The target is a sulfurtransferase TusA family protein from Oceanospirillales.

Target sequence: MNKQPLSLEGATLPFWRYCSGEQQVIEFDSTGCECPLPMMNAMAGLERIARTGETLVMINGFEPQGLYERVRGCFAWRVEALDERRVMVVFTACDGCESHDFSDRYCKGG

Starting binder sequence: QTFKEFIEYALKLKREYKKQGKVSREEAEKIAQKIKDEVIRKYGEEFTPKQFKLFDYYLEFLAESLQ

Backbone model:
Amino acid sequence: MNKQPLSLEGATLPFWRYCSGEQQVIEFDSTGCECPLPMMNAMAGLERIARTGETLVMINGFEPQGLYERVRGCFAWRVEALDERRVMVVFTACDGCESHDFSDRYCKGG
Amino acid sequence: QTFKEFIEYALKLKREYKKQGKVSREEAEKIAQKIKDEVIRKYGEEFTPKQFKLFDYYLEFLAESLQ
């Protein structure tokens, strides 16, 4: 696998870019990171794939349940157990979600 | 002056507030706003408009992490 470093605005963790079959993939691993770093980096990756149509792979120590509620309707995802301690979550963008701002309706508490 | 530095400073402030124990959602939102104000006071002239939107968006995750 020829993973290349990817510089991504808004990220605090390393991202990698590679091809898997016909899919262009970006990937990061937030296993062991302090909350809310996993979700922050996931959102940076999601912002990119909404524009590019790439696939985002998130490796993490647990399923990011709070993230799913924020992105429902704009992204599809599937989850695989990577090993006994880690999961892999694979996101793809749905049509009509190319906005640079997808923070709004369900995230505002007040 | 990097975006990572802004996030690391926000996390430092969060850790200080979290030492006081769990808080309600309303209290967490107020604390997240205080953290935003402090980060903006220290770094605000260095933010690009996109970085500002991303940071503002991340405040919801920050508030959730305080609960």

All structures and outcomes described here were computed, not measured, and each effect was judged at the predicted binding interface.

## Round 1: Lys50Asp and Phe61Trp

Swapping Lys50Asp and Phe61Trp into the starting binder was expected to reduce affinity. Both sites lay in binder helix 3, where Lys50 had rested against target Glu9 and Phe61 had nestled among target Pro36, Met39, Met40, Met43 and Arg70. The variant could not be placed reliably on the target. An acid near Glu9 or an oversized ring at 61 might have been responsible. The starting design remained the parent.

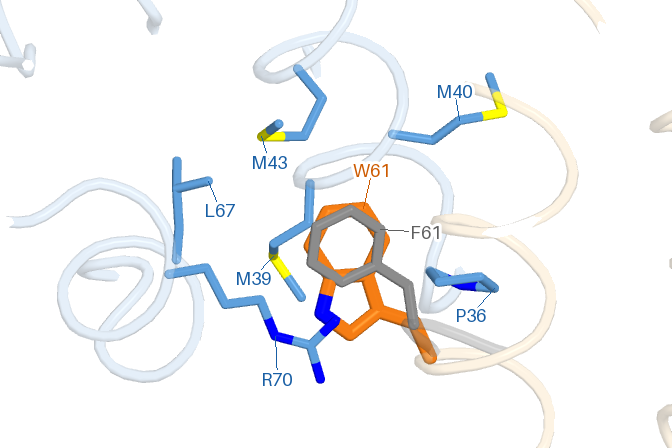
Phe61Trp with target Pro36, Met39, Met40, Met43 and Arg70, showing the old side chain in gray, the new one in orange and target residues in blue. Only one of the repeated predictions is pictured each time, with dashes for its possible hydrogen bonds; the description keeps to bonds found in a majority of the models.

## Round 2: Ser65Trp

The calculation disfavored Ser65Trp. The small serine, near the end of helix 3, had touched target Cys35. With tryptophan there, no dependable binding arrangement emerged, so the contacts could not explain the result. The swap was dropped.

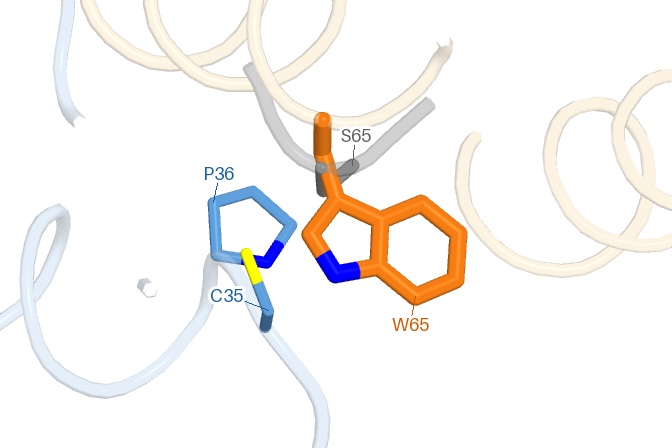
Ser65Trp beside target Cys35 and Pro36.

## Round 3: Phe3Met and Tyr57Leu

A binder carrying Phe3Met and Tyr57Leu was predicted to bind more weakly. In the parent, Phe3 of helix 1 lay against target Gly10, and Tyr57 of helix 3 met target Met43 and Ser103. Both swaps removed an aromatic ring, which may have cost contact surface, but the modelled complex was too uncertain to show this. Neither was kept.

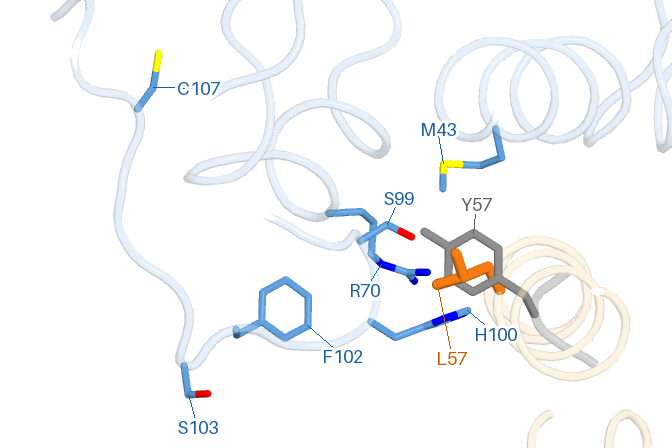
Tyr57Leu with target Met43, Arg70, Phe102 and Ser103.

## Round 4: Leu54Ser and Phe61Met

Together, Leu54Ser and Phe61Met in helix 3 were expected to reduce affinity. Leu54 had leaned on target Glu9, while Phe61 had covered the patch around target Pro36 and the neighboring methionines. Serine offered less nonpolar surface and methionine lacked a rigid, flat face, so either could have loosened the fit. No trustworthy placement was found, and the parent stayed.

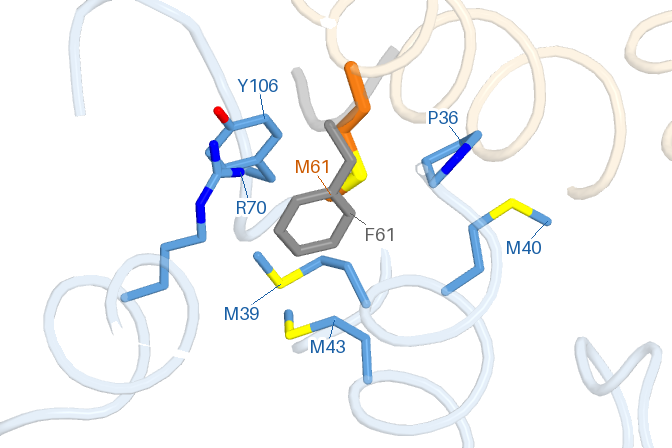
Phe61Met near target Pro36, Met39, Met40, Met43 and Arg70.

## Round 5: Lys50Glu and Phe61Trp

Pairing Lys50Glu with Phe61Trp was disfavored by the calculation. As in round 1, an acid replaced the lysine beside target Glu9, a larger ring replaced the phenylalanine against target Met39, Met40 and Met43, and the binder's position became uncertain. Because both rounds combined an acid with the tryptophan, neither change could be singled out. The pair was discarded.

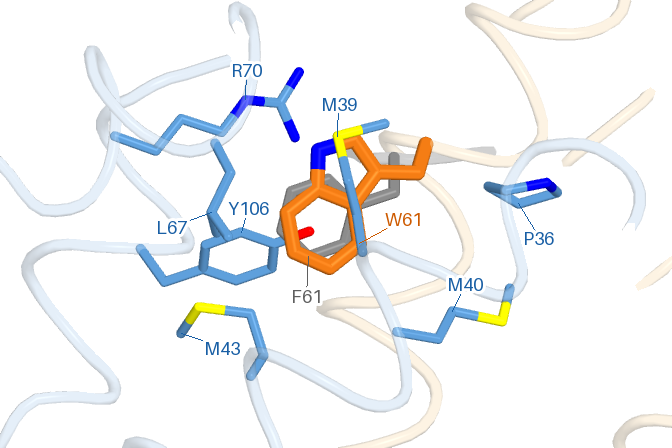
Phe61Trp among target Pro36, Met39, Met40, Met43, Leu67 and Arg70.

## Round 6: Leu11Phe

With Leu11Phe, the binder was predicted to bind more weakly. This helix 1 leucine had made a hydrophobic contact with target Leu37. Phenylalanine kept the nonpolar character, so its bulk or shape may have been the difficulty, although the prediction gave no reliable geometry to check. Leucine was retained.

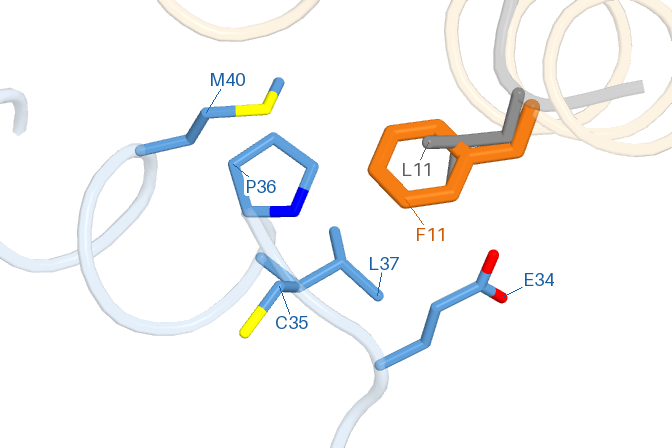
Leu11Phe alongside target Glu34, Cys35, Pro36, Leu37 and Met40.

## Round 7: Thr48His and Glu64Tyr

The combination of Thr48His and Glu64Tyr was expected to reduce affinity. Thr48, in a binder loop, had no consistent target partner, whereas Glu64 in helix 3 formed a salt bridge with target Arg70. Tyrosine could not supply that charge pairing, a plausible cost, but the complex was poorly defined and the histidine may also have mattered. Both swaps were set aside.

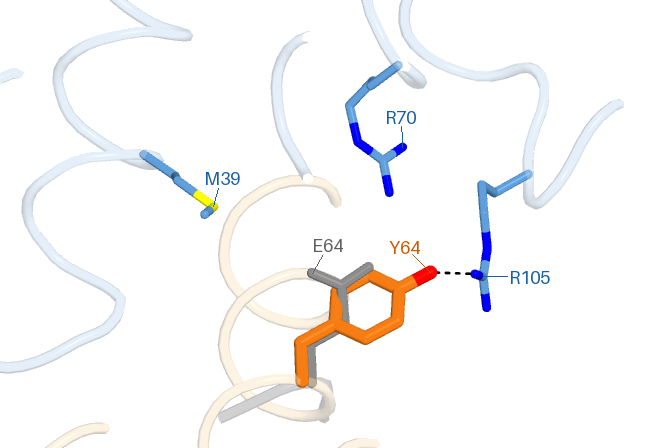
Glu64Tyr with target Met39, Arg70 and Arg105.

## Round 8: Tyr58Phe

Tyr58Phe was predicted to bind much more tightly. In helix 3, Tyr58 had touched target Met40 and hydrogen bonded to the backbone of target Gly10 and Met40. Phenylalanine gave up those bonds, kept the Met40 contact and reached target Pro36.

The whole binder shifted as well. Its Phe3 now met target Met40, Thr48 hydrogen bonded to target Glu9, and Lys53 lay against target Glu47. Meanwhile, Phe61 lost target Met40 and Ser65 drew back from target Cys35. The hydroxyl had perhaps held the binder in a less suitable position, and removing it let the ring settle on a nonpolar surface. This variant became the parent.

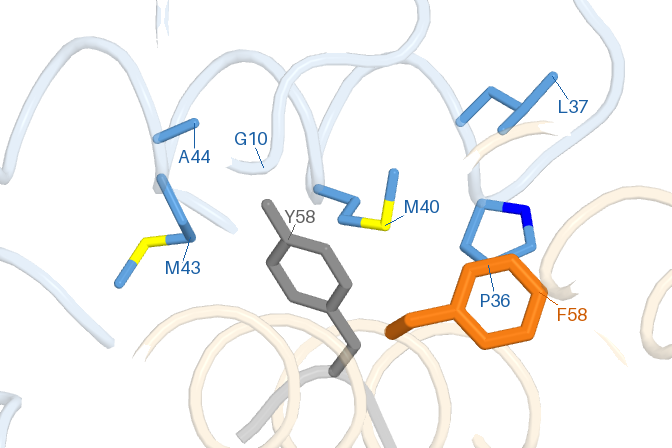
Tyr58Phe with target Gly10, Pro36, Leu37, Met40 and Met43.

## Round 9: Leu11Met and Phe58Met

Introducing Leu11Met and Phe58Met was expected to reduce affinity sharply. Leu11 had touched target Glu34 and Leu37, and methionine extended that reach to Cys35 and Pro36. At 58, methionine held on to target Met40 but lost Pro36. Binder Lys53 also lost its contact and salt bridge with target Glu47. The wider reach at 11 evidently did not rescue the pair, though the separate effects were unresolved. The parent was unchanged.

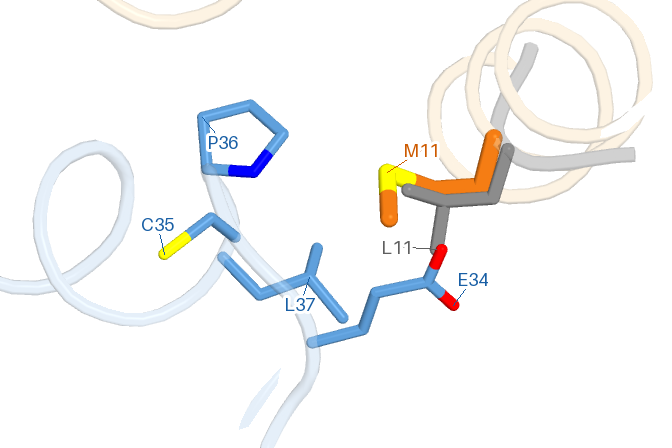
Leu11Met next to target Glu34, Cys35, Pro36 and Leu37.

## Round 10: Ser65Trp

On the Phe58 parent, Ser65Trp left predicted affinity essentially unchanged. Serine only grazed target Cys35, and tryptophan made fuller contact without any clear benefit. The same swap had been disfavored in round 2, which suggested that its effect depended on how the rest of the binder sat. It was not adopted in this round.

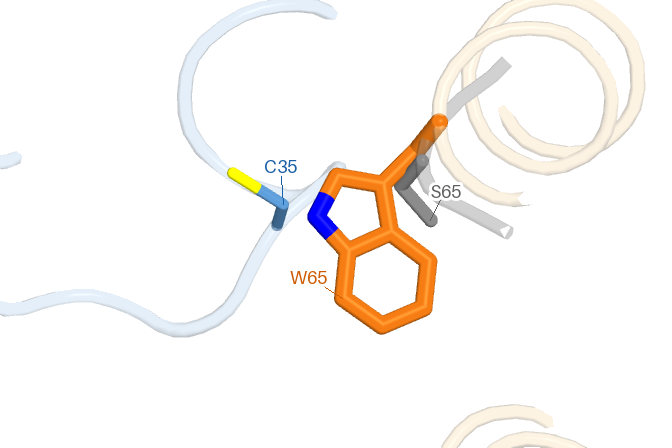
Ser65Trp and target Cys35.

## Round 11: Phe58Leu

The calculation strongly disfavored Phe58Leu. Like methionine before it, leucine kept target Met40 but lost target Pro36. In helix 1, Phe3 also parted from target Met40 and Leu11 from target Glu34. This single swap suggested that hydrophobicity alone was insufficient at 58: the phenyl ring seemed to span Pro36 and Met40 in a way the aliphatic chains could not. Phe58 stayed.

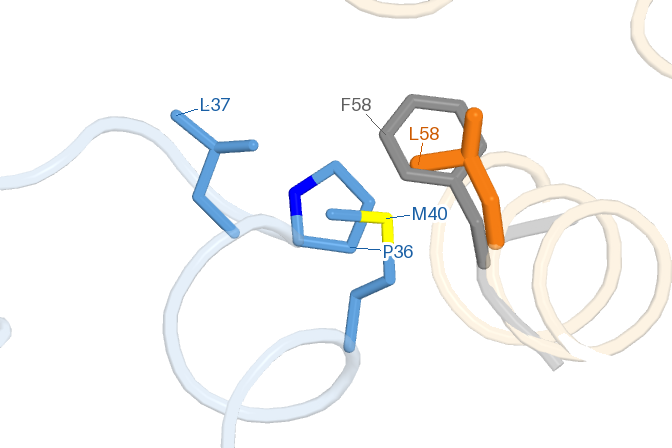
Phe58Leu near target Pro36, Leu37 and Met40.

## Round 12: Tyr57Met

The Tyr57Met variant was predicted to bind far more weakly. Tyrosine had bridged Met43 in a target helix and Phe102 in a target loop, while methionine reached only Met43. Elsewhere, binder Lys14 and Lys53 lost their packing against target Glu34 and Glu47, respectively, and Thr48 lost its hydrogen bond to target Glu9. The broad ring probably helped steady the interface, a reading consistent with round 3. Tyrosine was kept.

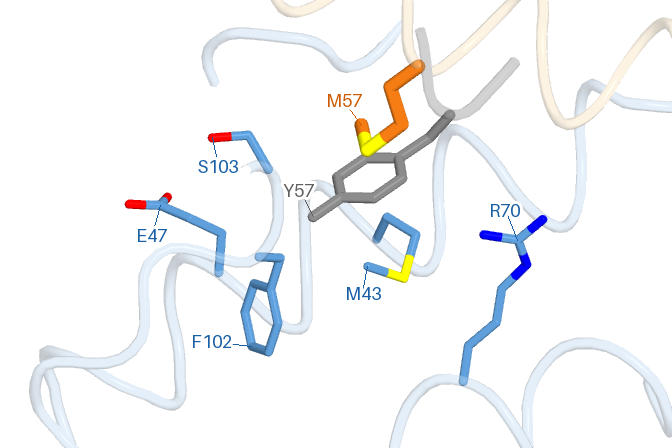
Tyr57Met with target Met43, Glu47, Phe102 and Ser103.

## Round 13: Phe61Glu

Phe61Glu was expected to reduce affinity substantially. Phenylalanine had contacted target Pro36, Met39, Met43, Leu67 and Arg70. Glutamate kept Pro36 and Met39 and formed a salt bridge with Arg70, but lost Met43 and Leu67. Target Glu47 traded its salt bridge with binder Lys53 for one with Lys50, and Lys14 no longer lay against target Glu34. The new charge pairing apparently could not repay the cost of putting a carboxylate in a largely hydrophobic pocket. The parent stood.

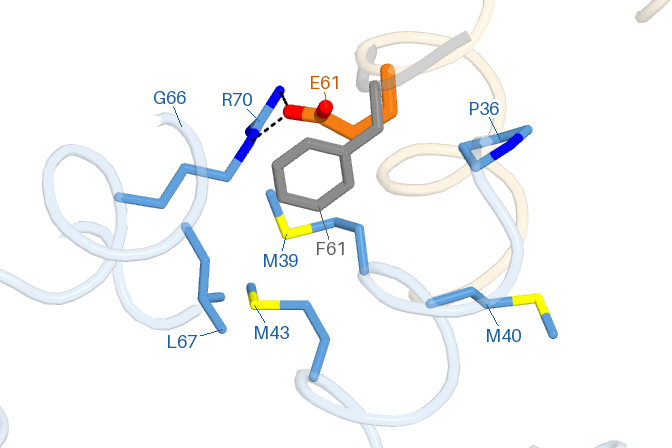
Phe61Glu among target Pro36, Met39, Met43, Leu67 and Arg70.

## Round 14: Leu54Phe and Ser65Trp

Combining Leu54Phe with Ser65Trp was expected to enhance affinity. Leu54 had touched target Gly10, Met43 and Ala44, and phenylalanine kept these while extending to Glu9 and Glu47. Trp65 again made fuller contact with target Cys35. Binder Tyr57 gained packing and a hydrogen bond with target Glu47, while Lys14 lost its packing against target Glu34.

Since Ser65Trp alone had been neutral on this same parent, Phe54 was the likelier source of the gain, perhaps by better filling the space between the target's loop and helix. Cooperation between the swaps remained possible. Both were carried into the new parent.

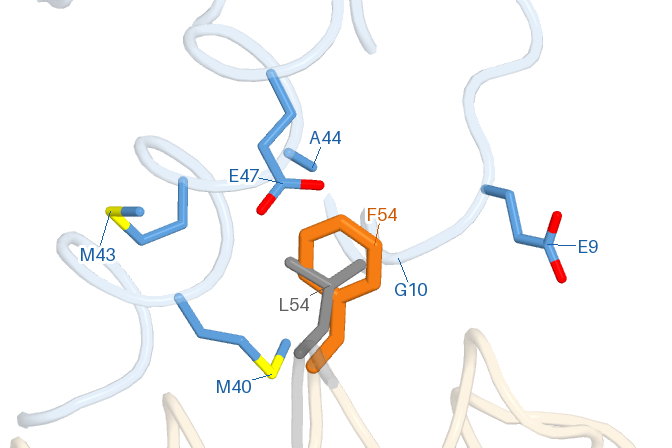
Leu54Phe with target Glu9, Gly10, Met43, Ala44 and Glu47.

## Round 15: Leu62Gly

Leu62Gly was disfavored by the calculation. Leucine in helix 3 had rested on target Pro36, which glycine hardly reached. Binder Glu64 lost its salt bridge with target Arg70, and Tyr57 left target Phe102. New contacts from Tyr57 to target Asp101, Phe58 to target Leu37 and Trp65 to target Met39 did not compensate. Glycine probably gave up useful nonpolar cover and may also have loosened the helix, so Leu62 remained.

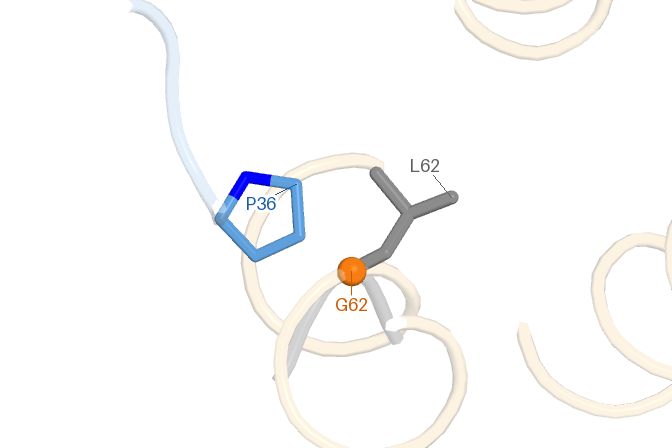
Leu62Gly opposite target Pro36.

## Round 16: Lys50Thr

Lys50Thr made no appreciable difference to predicted affinity. Lysine had touched target Glu9 while sitting near the like charge of target Arg51. Threonine preserved the Glu9 contact and removed that potential repulsion, so the positive charge seemed neither essential nor very costly. The parent was retained.

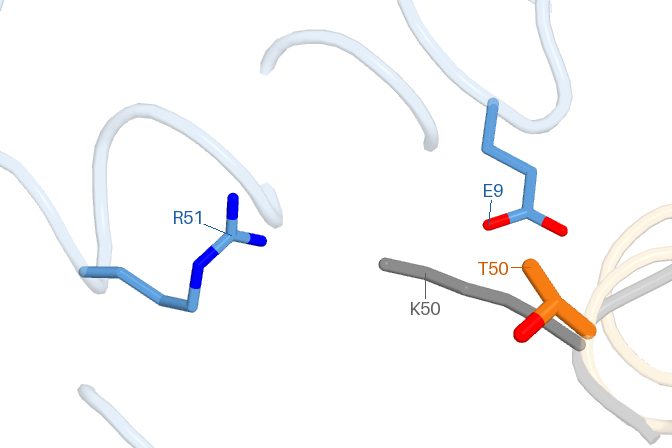
Lys50Thr with target Glu9 and Arg51.

## The resulting design

The best design was the round 14 variant, carrying Leu54Phe, Tyr58Phe and Ser65Trp. It had a confidently modelled interface and was predicted to bind much more tightly than the starting binder.

Final binder sequence: QTFKEFIEYALKLKREYKKQGKVSREEAEKIAQKIKDEVIRKYGEEFTPKQFKFFDYFLEFLAEWLQ

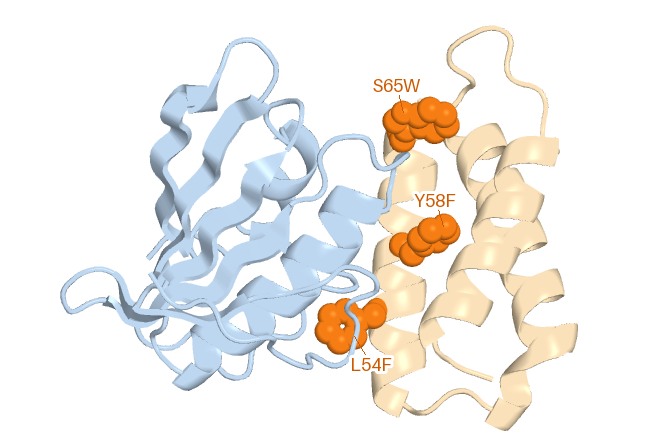
The whole final complex, with the target in pale blue, the binder in pale orange and the side chains that differ from the start as orange spheres.

## What the target wanted

The predictions favored an aromatic face on binder helix 3, laid across the target's methionine-rich surface. Position 58 did best with phenylalanine spanning target Pro36 and Met40, ahead of tyrosine and the aliphatic replacements. Phe61 suited the pocket around target Met39, Met43 and Leu67, and Tyr57 linked target Met43, Glu47 and Phe102. Phenylalanine appeared preferable at 54, over target Gly10 and Ala44, although it was tested only alongside Trp65. Leucine remained the choice at 62, against target Pro36, and at 11, against target Leu37.

Around this core, the favored model paired binder Lys14 and Arg15 with target Glu34, Lys53 with target Glu47, and Glu60 and Glu64 with target Arg70. None of these was tested alone. Position 50 tolerated threonine, and position 65 accepted tryptophan once Phe58 was present.

The calculations argued against giving up the rings at 57, 58 and 61, placing a charge at 61, or using phenylalanine at 11 or glycine at 62. Acids at 50 and tryptophan at 61 were disfavored in combination. Overall, the predictions favored well-fitted nonpolar rings in the center, even at the cost of a hydrogen bond or salt bridge, with complementary charges around the edge.